Designing an antibody Fv against a Deinococcus transcriptional regulator

The target is a Deinococcus transcriptional regulator with an XRE-family HTH domain: MAKAKEVKTLEEWRAHRGLTVQAMADAAGLTRGAMGDYIKGRKEPGIRLAYRIAGALGVDVTQIANWRPESGGERGSASEDLAAASR

The starting Fv, numbered sequentially along each chain, is: VH: QVQLQESGPGLVKPSGTLSLTCAVSGGSDDDIILYTWVRQPPGRGLEWIGEITSLGKTSYNPSLKSRVTISVDQSKSQFSLKLTSVTAADTAVYYCLRPDSDSLAWGQGTLVTVSS VL: DIQLTQSPSSLSASVGDRVTITCRASQSVSFALNWYQQKPGKAPKFLIFSGSFLFSGVPSRFSGGGSGTDFTLTISSLQPEDFATYYCQQTNSNYPTFGQGTKVEIK

Predicted starting complex, target first:
């Protein structure tokens, strides 16, 4: 398997998987409104929630474009640091 | 509430072209929409035919790729399937799908028979 | 091409039985596997997505498990309305494929 794993935004993954926002929300333990906020990029999840959302899509968190670090950037964005600290 | 309705000729002659349209009413106006066709020969399993995104990217079943075209007209809320050079093996119930943020609706299906 | 092979192709069971259907993929599909239920003359109905998540309105007696190449659909206590054909589907590739189906009949 030489190919890199495919990366898509949350909305692209939802469409590709043929899922409703409600189905994703249920799988991630969120309300529909909260899931919508993450899909539209109005909020960023903490690390545990990011894994639940990625799980609902059947992908790894690194395959979600919304949450990838920029090229050449360091890991540990402010939201990731806050999520780690709040565990 | 989204509704999907397949339409087109129910009988197609061998070597002819199968043409179906799926009319979509309602549904969310998502940024990314996936328009899909699936078929099921009578008494047999489901077979994915292909899809097109609202951005125009297509993906087709490799065994059908040379004969299939899927297109979308978002202004008419319709998408279509064309399958050329049909044989009896293409006899099936054809379903359209357009899942979106609020709906997982399948069309009710339409039987297309390929027979002389 | 990712081929999905379901086992068994058909089974007979009584109301109350525990039923397990397997789906084997010819190569890894990670967690990108769905399960559908189809009754005669009807379009398929979503049951399970991404290996193990239930769609809203699906009874809790249905469960999905597995990853990679080996997946299961389990009905913990078969009910009269569960007599149907069940299909797995992978969406890991740009060319989704379905298993051949498993028909569940009442004994």
């Amino acid at each position: 398997m030489a190919k890199a794993k495919e990366v898509k935004t949350l909305e692209e993954w939802r469409a590709h998987r043929g899922l409703t926002v409600q189905a994703m929300a249920d799988a991630a333990g969120l309300t529909r409104g909260a899931m919508g906020d993450y899909i539209k990029g109005r909020k960023e999840p903490g690390i545990r929630l990011a894994y639940r959302i990625a799980g609902a899509l059947g992908v790894d968190v690194t395959q979600i474009a919304n949450w990838r670090p920029e090229s050449g950037g360091e890991r540990g964005s402010a939201s990731e640091d806050l999520a780690a600290a709040s565990r | 509430q989204v509704q999907l309705q397949e339409s087109g000729p129910g009988l197609v002659k061998p070597s002819g072209t199968l043409s179906l349209t799926c009319a979509v009413s309602g549904g969310s106006d998502d940024d990314i929409i996936l328009y899909t066709w699936v078929r099921q020969p009578p008494g047999r399993g489901l077979e994915w035919i292909g899809e097109i995104t609202s951005l125009g990217k297509t993906s087709y079943n490799p065994s059908l790729k040379s004969r299939v075209t899927i297109s979308v007209d978002q202004s008419k809320s319709q998408f279509s399937l064309k399958l050329t050079s049909v044989t009896a093996a293409d006899t099936a119930v054809y379903y359209c799908l357009r899942p979106d943020s609020d709906s997982l609706a399948w069309g009710q299906g339409t039987l297309v028979t390929v027979s002389s | 091409d990712i081929q999905l092979t379901q086992s068994p192709s058909s089974l007979s069971a009584s109301v109350g039985d525990r039923v397990t259907i397997t789906c084997r993929a010819s190569q890894s599909v990670s967690f990108a596997l769905n399960w559908y239920q189809q009754k005669p003359g009807k379009a398929p109905k979503f049951l399970i997505f991404s290996g193990s998540f239930l769609f809203s309105g699906v009874p809790s007696r249905f469960s999905g498990g597995g990853s990679g190449t080996d997946f299961t659909l389990t009905i913990s206590s078969l009910q009269p309305e569960d007599f149907a054909t069940y299909y797995c589907q992978q969406t890991n590739s740009n060319y989704p494929t379905f298993g051949q189906g498993t028909k569940v009949e009442i004994k």

Every structure and binding effect described here is computed, and none has been measured.

1. Q: What does VH Ile32Ala + VL Thr91Ser do to the starting design? A: Predicted binding is greatly reduced. In the starting design, VH Ile32 rests against target Glu11, Glu12 and Ala15, while VL Thr91 hydrogen-bonds to target Arg17. The mutant cannot be placed reliably on the target. Shortening both side chains probably costs surface fit, though their effects cannot be separated. The starting Fv remains the working design.

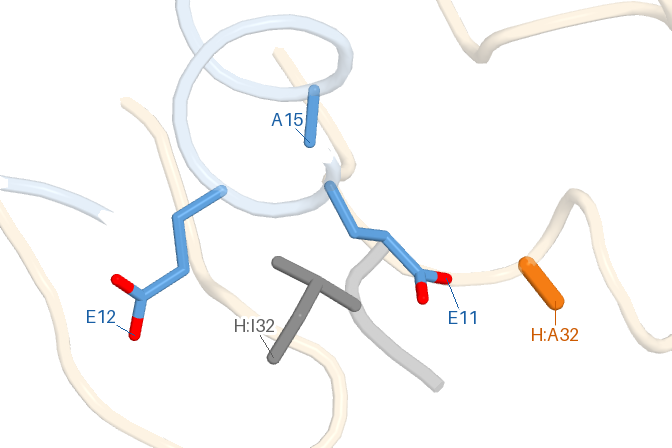
VH Ile32Ala is overlaid on the earlier pose near target Glu11, Glu12 and Ala15, with the old side chain gray, the new one orange and target residues blue. In every panel, a dashed line is a polar contact in that particular model; the text follows the consensus of the predictions, so the two can differ.

2. Q: How does VL Phe55Glu fare? A: It is expected to reduce affinity and is not kept. The ring of VL Phe55 lies against target Leu19 and Ala23, both nonpolar. No dependable structure emerges for the mutant, but a charged carboxylate is plausibly a poor replacement, since it prefers water to a hydrocarbon surface.

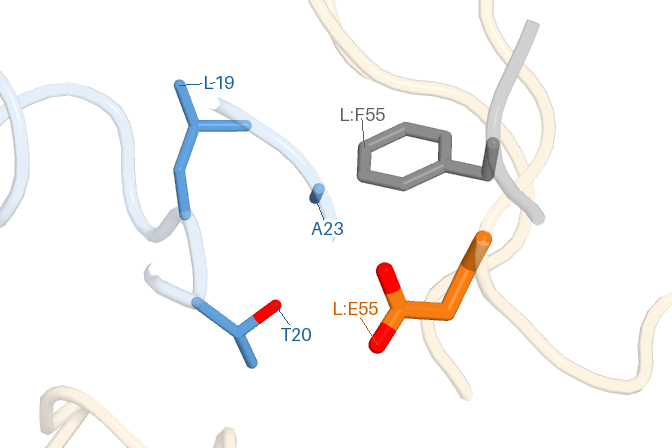
VL Phe55Glu is shown with target Leu19, Thr20 and Ala23.

3. Q: What follows from VH Leu104Glu + VL Ser50Ile + VL Ser56Asn? A: The combination is predicted to be severely damaging and is discarded. Beforehand, VH Leu104 contacts target Thr20, VL Ser50 hydrogen-bonds to the backbone of target Ala56 and Gly58, and VL Ser56 grazes target Asp26. Isoleucine cannot make serine's side-chain hydrogen bonds, and glutamate replaces a nonpolar contact with a charge. Either could matter, but the mutant's binding geometry is too uncertain to tell.

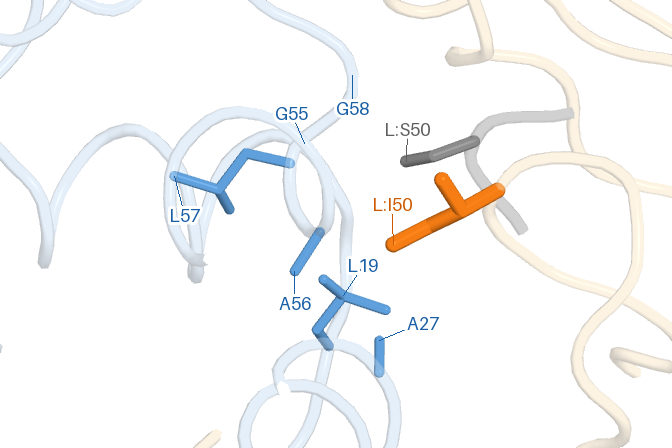
VL Ser50Ile appears beside target Leu19, Ala27 and Gly55 through Gly58.

4. Q: What is the effect of VH Pro99Val? A: It is expected to enhance affinity. Proline at this CDR-H3 position contacts target Gly18, whereas valine reaches target Leu19 as well. The branched hydrophobic side chain seems to fit this target loop better, even though VH Leu104 loses its packing against target Thr20. VH Val99 enters the working design.

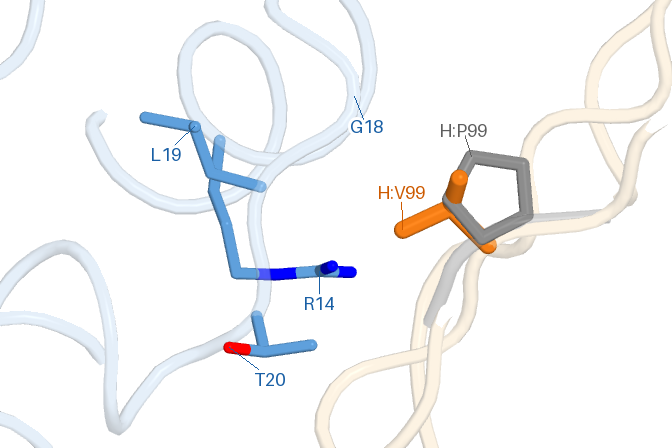
VH Pro99Val is shown with target Arg14, Gly18, Leu19 and Thr20.

5. Q: What happens with VH Val99Thr + VH Ser103Gly + VL Thr91Tyr? A: This mutant is much less likely to bind, by the model, and is dropped. The more polar VH Thr99 loses target Leu19, while VH position 103 still only brushes target Thr20. VL Tyr91 spreads over target Arg17, Leu57 and Gly58 and hydrogen-bonds to the Ala56 backbone, but VH Ile32 loses its hold on target Arg14 and Ala15. The bulky ring may gain its contacts by displacing others.

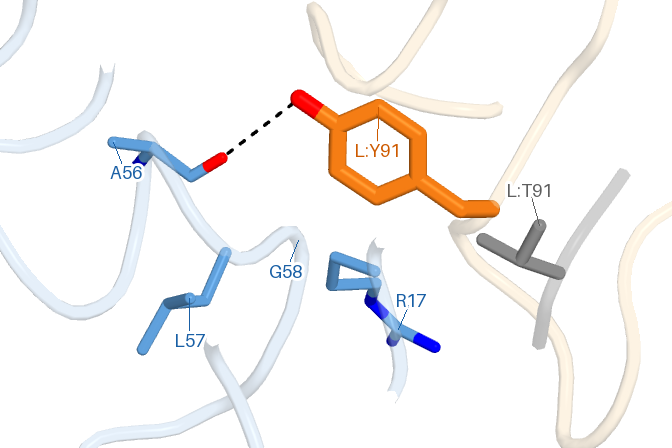
VL Thr91Tyr is drawn among target Arg17, Ala56, Leu57 and Gly58.

6. Q: How does the design respond to VL Phe49Trp + VL Ser50Gly? A: Predicted binding is reduced, so neither change stays. Tryptophan at this framework position covers the same target residues as phenylalanine: Leu19, Ala23 and Ala27. Glycine gives up the hydrogen bonds to the backbone of target Ala56 and Gly58, and nearby VL Phe53 and Phe55 lose some packing. The larger ring apparently offers little in return.

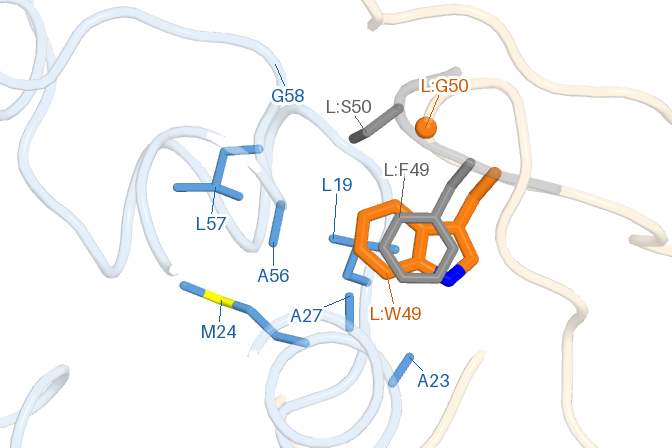
VL Phe49Trp + VL Ser50Gly is shown near target Leu19, Ala23, Ala27, Ala56 and Gly58.

7. Q: What comes of VH Asp102Gln + VL Ser50Arg? A: The pair is predicted to be damaging and is set aside. Neutral glutamine cannot keep the salt bridge from VH Asp102 to target Arg32. VL Arg50 still bonds to the target backbone, now at Gly55 and Ala56, but VL Phe53 loses those same residues. Both the missing charge pair and crowding by arginine are plausible causes.

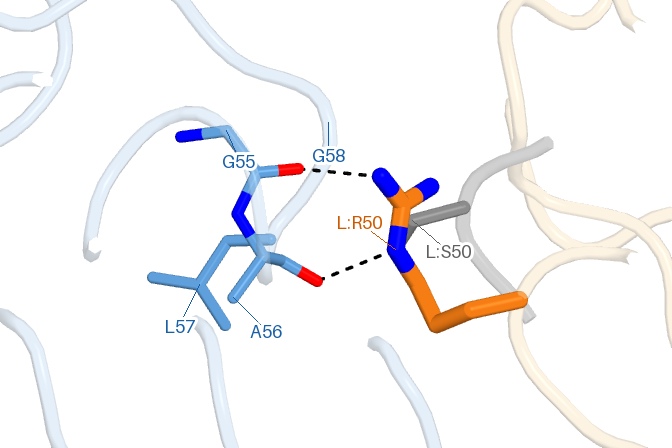
VL Ser50Arg appears with target Gly55, Ala56, Leu57 and Gly58.

8. Q: What about VH Asp102Tyr + VL Phe53Asp + VL Asn92Gly? A: These changes are expected to reduce affinity and are not adopted. VH Tyr102 leans against target Arg32 without the salt bridge. VL Asp53 keeps target Ala27 but loses Gly55 and Ala56, which the ring covers. VL position 92 stays marginal to target Arg17. Charge pairing and nonpolar coverage may both suffer.

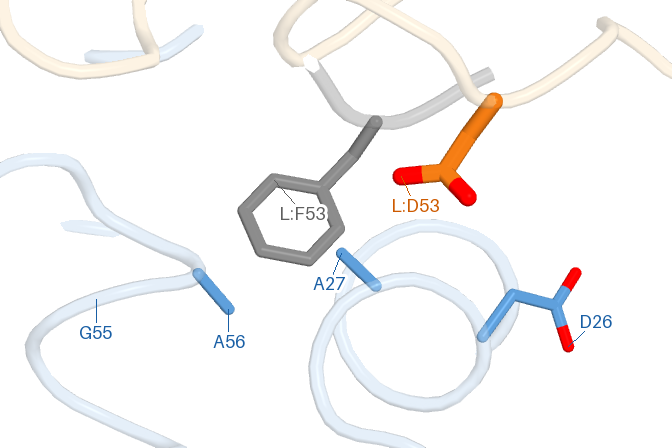
VL Phe53Asp is shown with target Asp26, Ala27, Gly55 and Ala56.

9. Q: Where does VL Phe53Leu + VL Asn94Tyr lead? A: Predicted binding is reduced, and the working design stands. Leucine, like aspartate before it, retains only target Ala27, which suggests that hydrophobicity cannot replace the ring's reach. However, VL position 94 also trades a hydrogen bond with target Glu6 for packing against target Lys3, so the cause is not isolated.

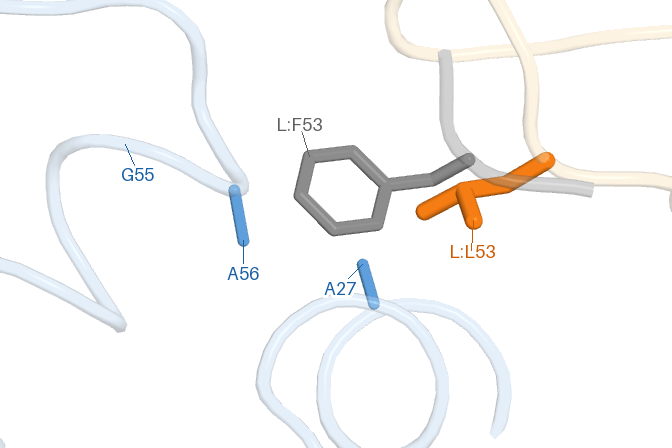
VL Phe53Leu is drawn beside target Ala27, Gly55 and Ala56.

10. Q: What does VL Tyr95Ser + VL Pro96Lys do? A: It is expected to enhance affinity greatly. Neither original CDR-L3 residue touches the target consistently, nor does the new serine. VL Lys96, however, lies against target His16 and hydrogen-bonds to its backbone, and VL Thr91 gains a backbone hydrogen bond to the same histidine. Lysine's long stem and donor tip probably suit this spot, although both changes could reshape the loop. Both join the working design.

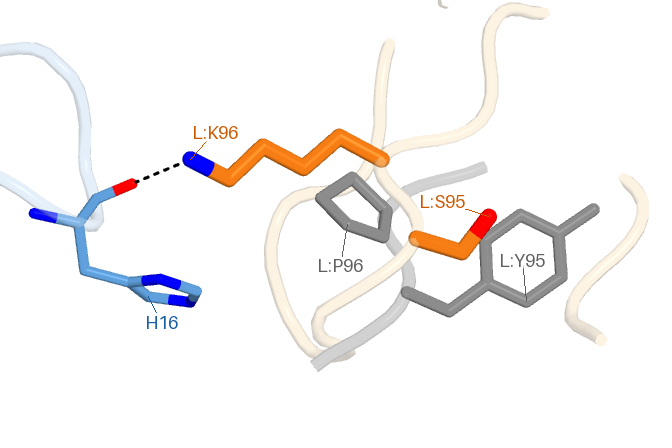
VL Tyr95Ser + VL Pro96Lys is shown with target His16.

11. Q: How does VH Ser103Gly + VL Phe31Val + VL Ala32Asn compare? A: Predicted binding is essentially unchanged. Where alanine hardly reaches target Arg17, VL Asn32 packs against it and hydrogen-bonds to both it and the target Leu57 backbone. Meanwhile, VL Val31 gives up the ring's packing on target Gly58, VL Ser50 loses its bond to target Ala56, and VH position 103 stays peripheral. Gains and losses appear to cancel, and the working design is retained.

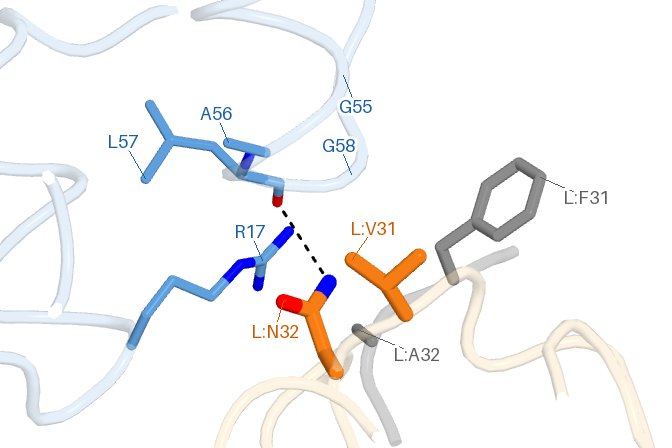
VL Phe31Val + VL Ala32Asn appears with target Arg17 and Gly55 through Gly58.

12. Q: What results from VH Ser103Gly + VL Phe31Val + VL Thr91Asp? A: By the model, this mutant is less likely to bind, and it is not kept. VL Asp91 forms a salt bridge with target Arg17 where threonine makes a hydrogen bond. VL Val31 again only skims the target around Gly58, and VH Gly103 remains marginal. The salt bridge may be too small a gain to offset the lost ring.

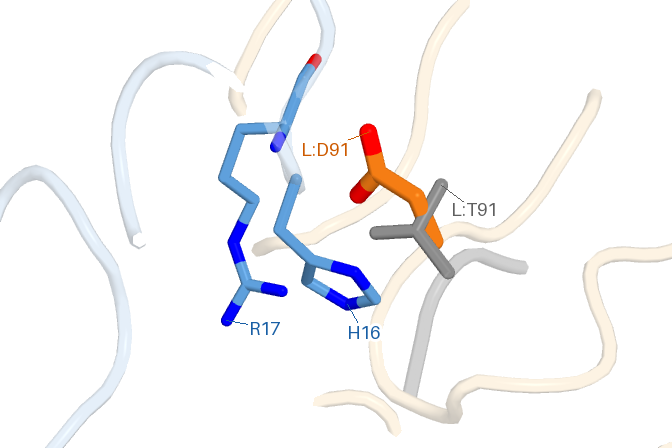
VL Thr91Asp is shown beside target His16 and Arg17.

13. Q: What is the effect of VL Phe49Leu + VL Ser56Thr? A: Predicted binding is sharply reduced, and the pair is discarded. VL Leu49 holds target Leu19 but not Ala23 or Ala27, and VL Phe53 and Phe55 lose contacts too. A new hydrogen bond from VL Thr56 to target Asp26 does not make up the difference. VL Phe49 may therefore support a whole aromatic cluster.

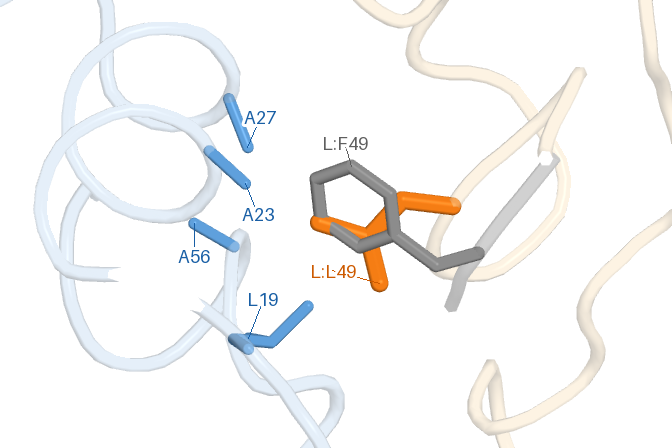
VL Phe49Leu is drawn with target Leu19, Ala23, Ala27 and Ala56.

14. Q: What does VL Thr91Asp do alone? A: It is predicted to be tolerated, with no clear gain, so threonine stays. The salt bridge to target Arg17 forms again, while VL Lys96 loses its packing against target His16. The cost of stripping water from a carboxylate may cancel the attraction. The decline in mutant 12 thus seems to require one or both of its other changes.

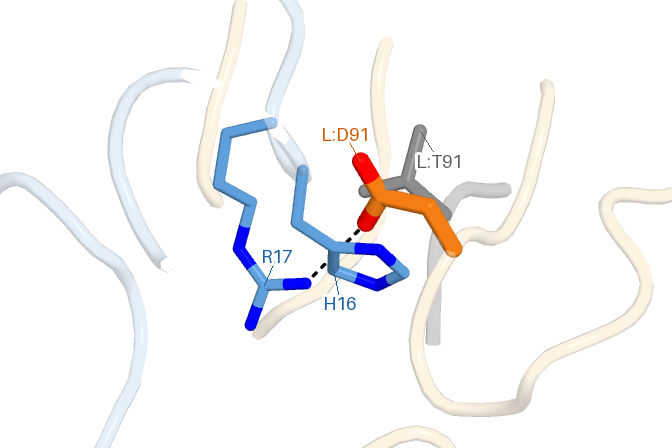
VL Thr91Asp appears with target His16 and Arg17.

15. Q: How does VL Ser30Val + VL Phe31Leu + VL Phe49Leu fare? A: It is predicted to be highly damaging and is dropped. VL Val30 picks up target Gly58 as VL Leu31 leaves it, but VL Leu49 has no lasting target contact, and VL Ser50 and Phe53 both lose target Ala56. The resemblance to mutant 13 points toward VL Phe49Leu, although that change is not tested alone.

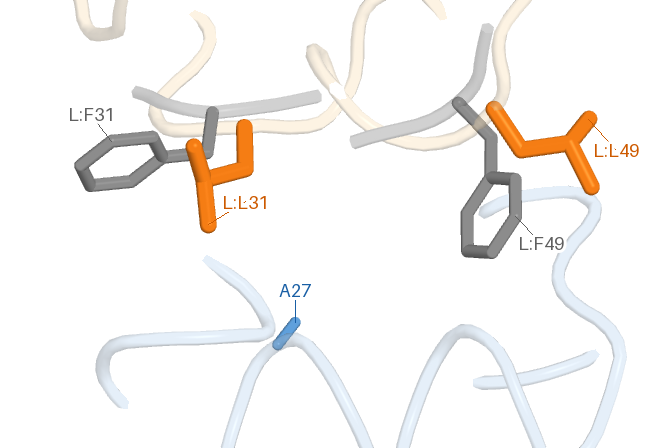
VL Phe31Leu + VL Phe49Leu is shown near target Ala27, with the earlier binder overlaid on the new pose.

16. Q: What happens with VH Asp31Gly + VL Phe31Val + VL Ala32Asn? A: Predicted binding is improved. VH Asp31 pairs with target Lys40 but also sits near the negative target Glu11. Glycine removes that like-charge encounter, and VH Asp30 takes over the salt bridge. VL Asn32 again bonds to target Arg17 and the Leu57 backbone, while VL Val31 makes only glancing contact. Comparison with mutant 11 suggests that relieving the repulsion helps, though that mutant also carries VH Ser103Gly. All three changes enter the working design.

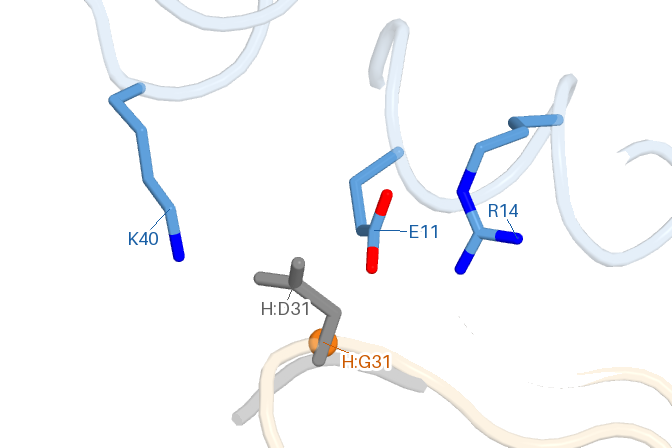
VH Asp31Gly is shown with target Glu11, Arg14 and Lys40.

17. Q: What comes of VH Ser59Asn + VH Ser103Gly? A: Predicted binding is about the same, and neither change is adopted. VH Asn59 just reaches target His16, where serine has no stable contact, and VH position 103 grazes target Thr20 with either residue. Both positions seem too peripheral for these changes to matter much.

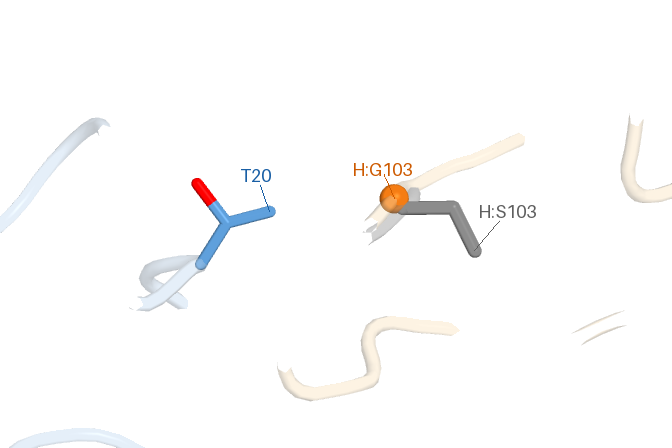
VH Ser103Gly is drawn beside target Thr20.

The best design overall is mutant 16, which carries VH Asp31Gly + VH Pro99Val + VL Phe31Val + VL Ala32Asn + VL Tyr95Ser + VL Pro96Lys. Its predicted binding is greatly improved over the start, and its interface is modelled with confidence. Its sequence is: VH: QVQLQESGPGLVKPSGTLSLTCAVSGGSDDGIILYTWVRQPPGRGLEWIGEITSLGKTSYNPSLKSRVTISVDQSKSQFSLKLTSVTAADTAVYYCLRVDSDSLAWGQGTLVTVSS VL: DIQLTQSPSSLSASVGDRVTITCRASQSVSVNLNWYQQKPGKAPKFLIFSGSFLFSGVPSRFSGGGSGTDFTLTISSLQPEDFATYYCQQTNSNSKTFGQGTKVEIK

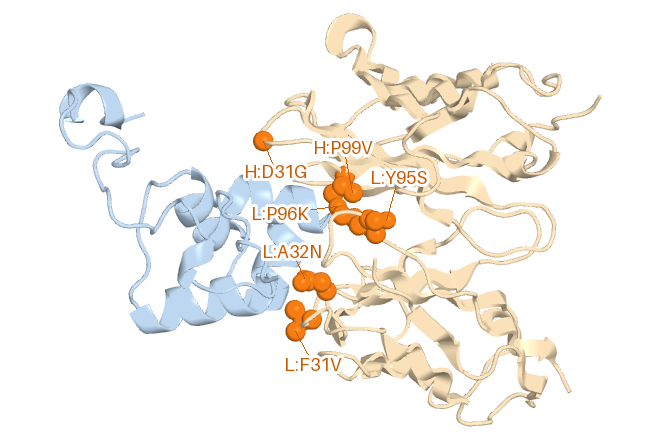
The whole complex shows the target in pale blue and the binder in pale orange, with side chains that differ from the start as orange spheres.

What does this target want from a binder? The predictions favor nonpolar coverage of its helices and the adjoining loop. VH Ile32 lies on target Glu11, Glu12 and Ala15, VH Val99 on target Gly18 and Leu19, and VH Leu104 on target Thr20. The rings of VL Phe49 and Phe53 together cover target Leu19, Ala23, Asp26 and Ala27.

Around that packing, the predictions favor polar side chains that reach a partner: VL Lys96 at the backbone of target His16, VL Asn32 at target Arg17 and Leu57, and the acidic VH Asp30 and Asp102 opposite target Lys40 and Arg32, respectively. Small residues appear to suit VH position 31 and VL positions 50 and 91.

They disfavor replacing the rings at VL positions 49, 53 and 55, shortening VH Ile32 or removing the charge of VH Asp102, and probably also leaving an acid beside target Glu11. Most of these preferences are inferred from combined changes. Throughout, a new contact is no guarantee of better predicted binding, especially when established packing is lost along with it.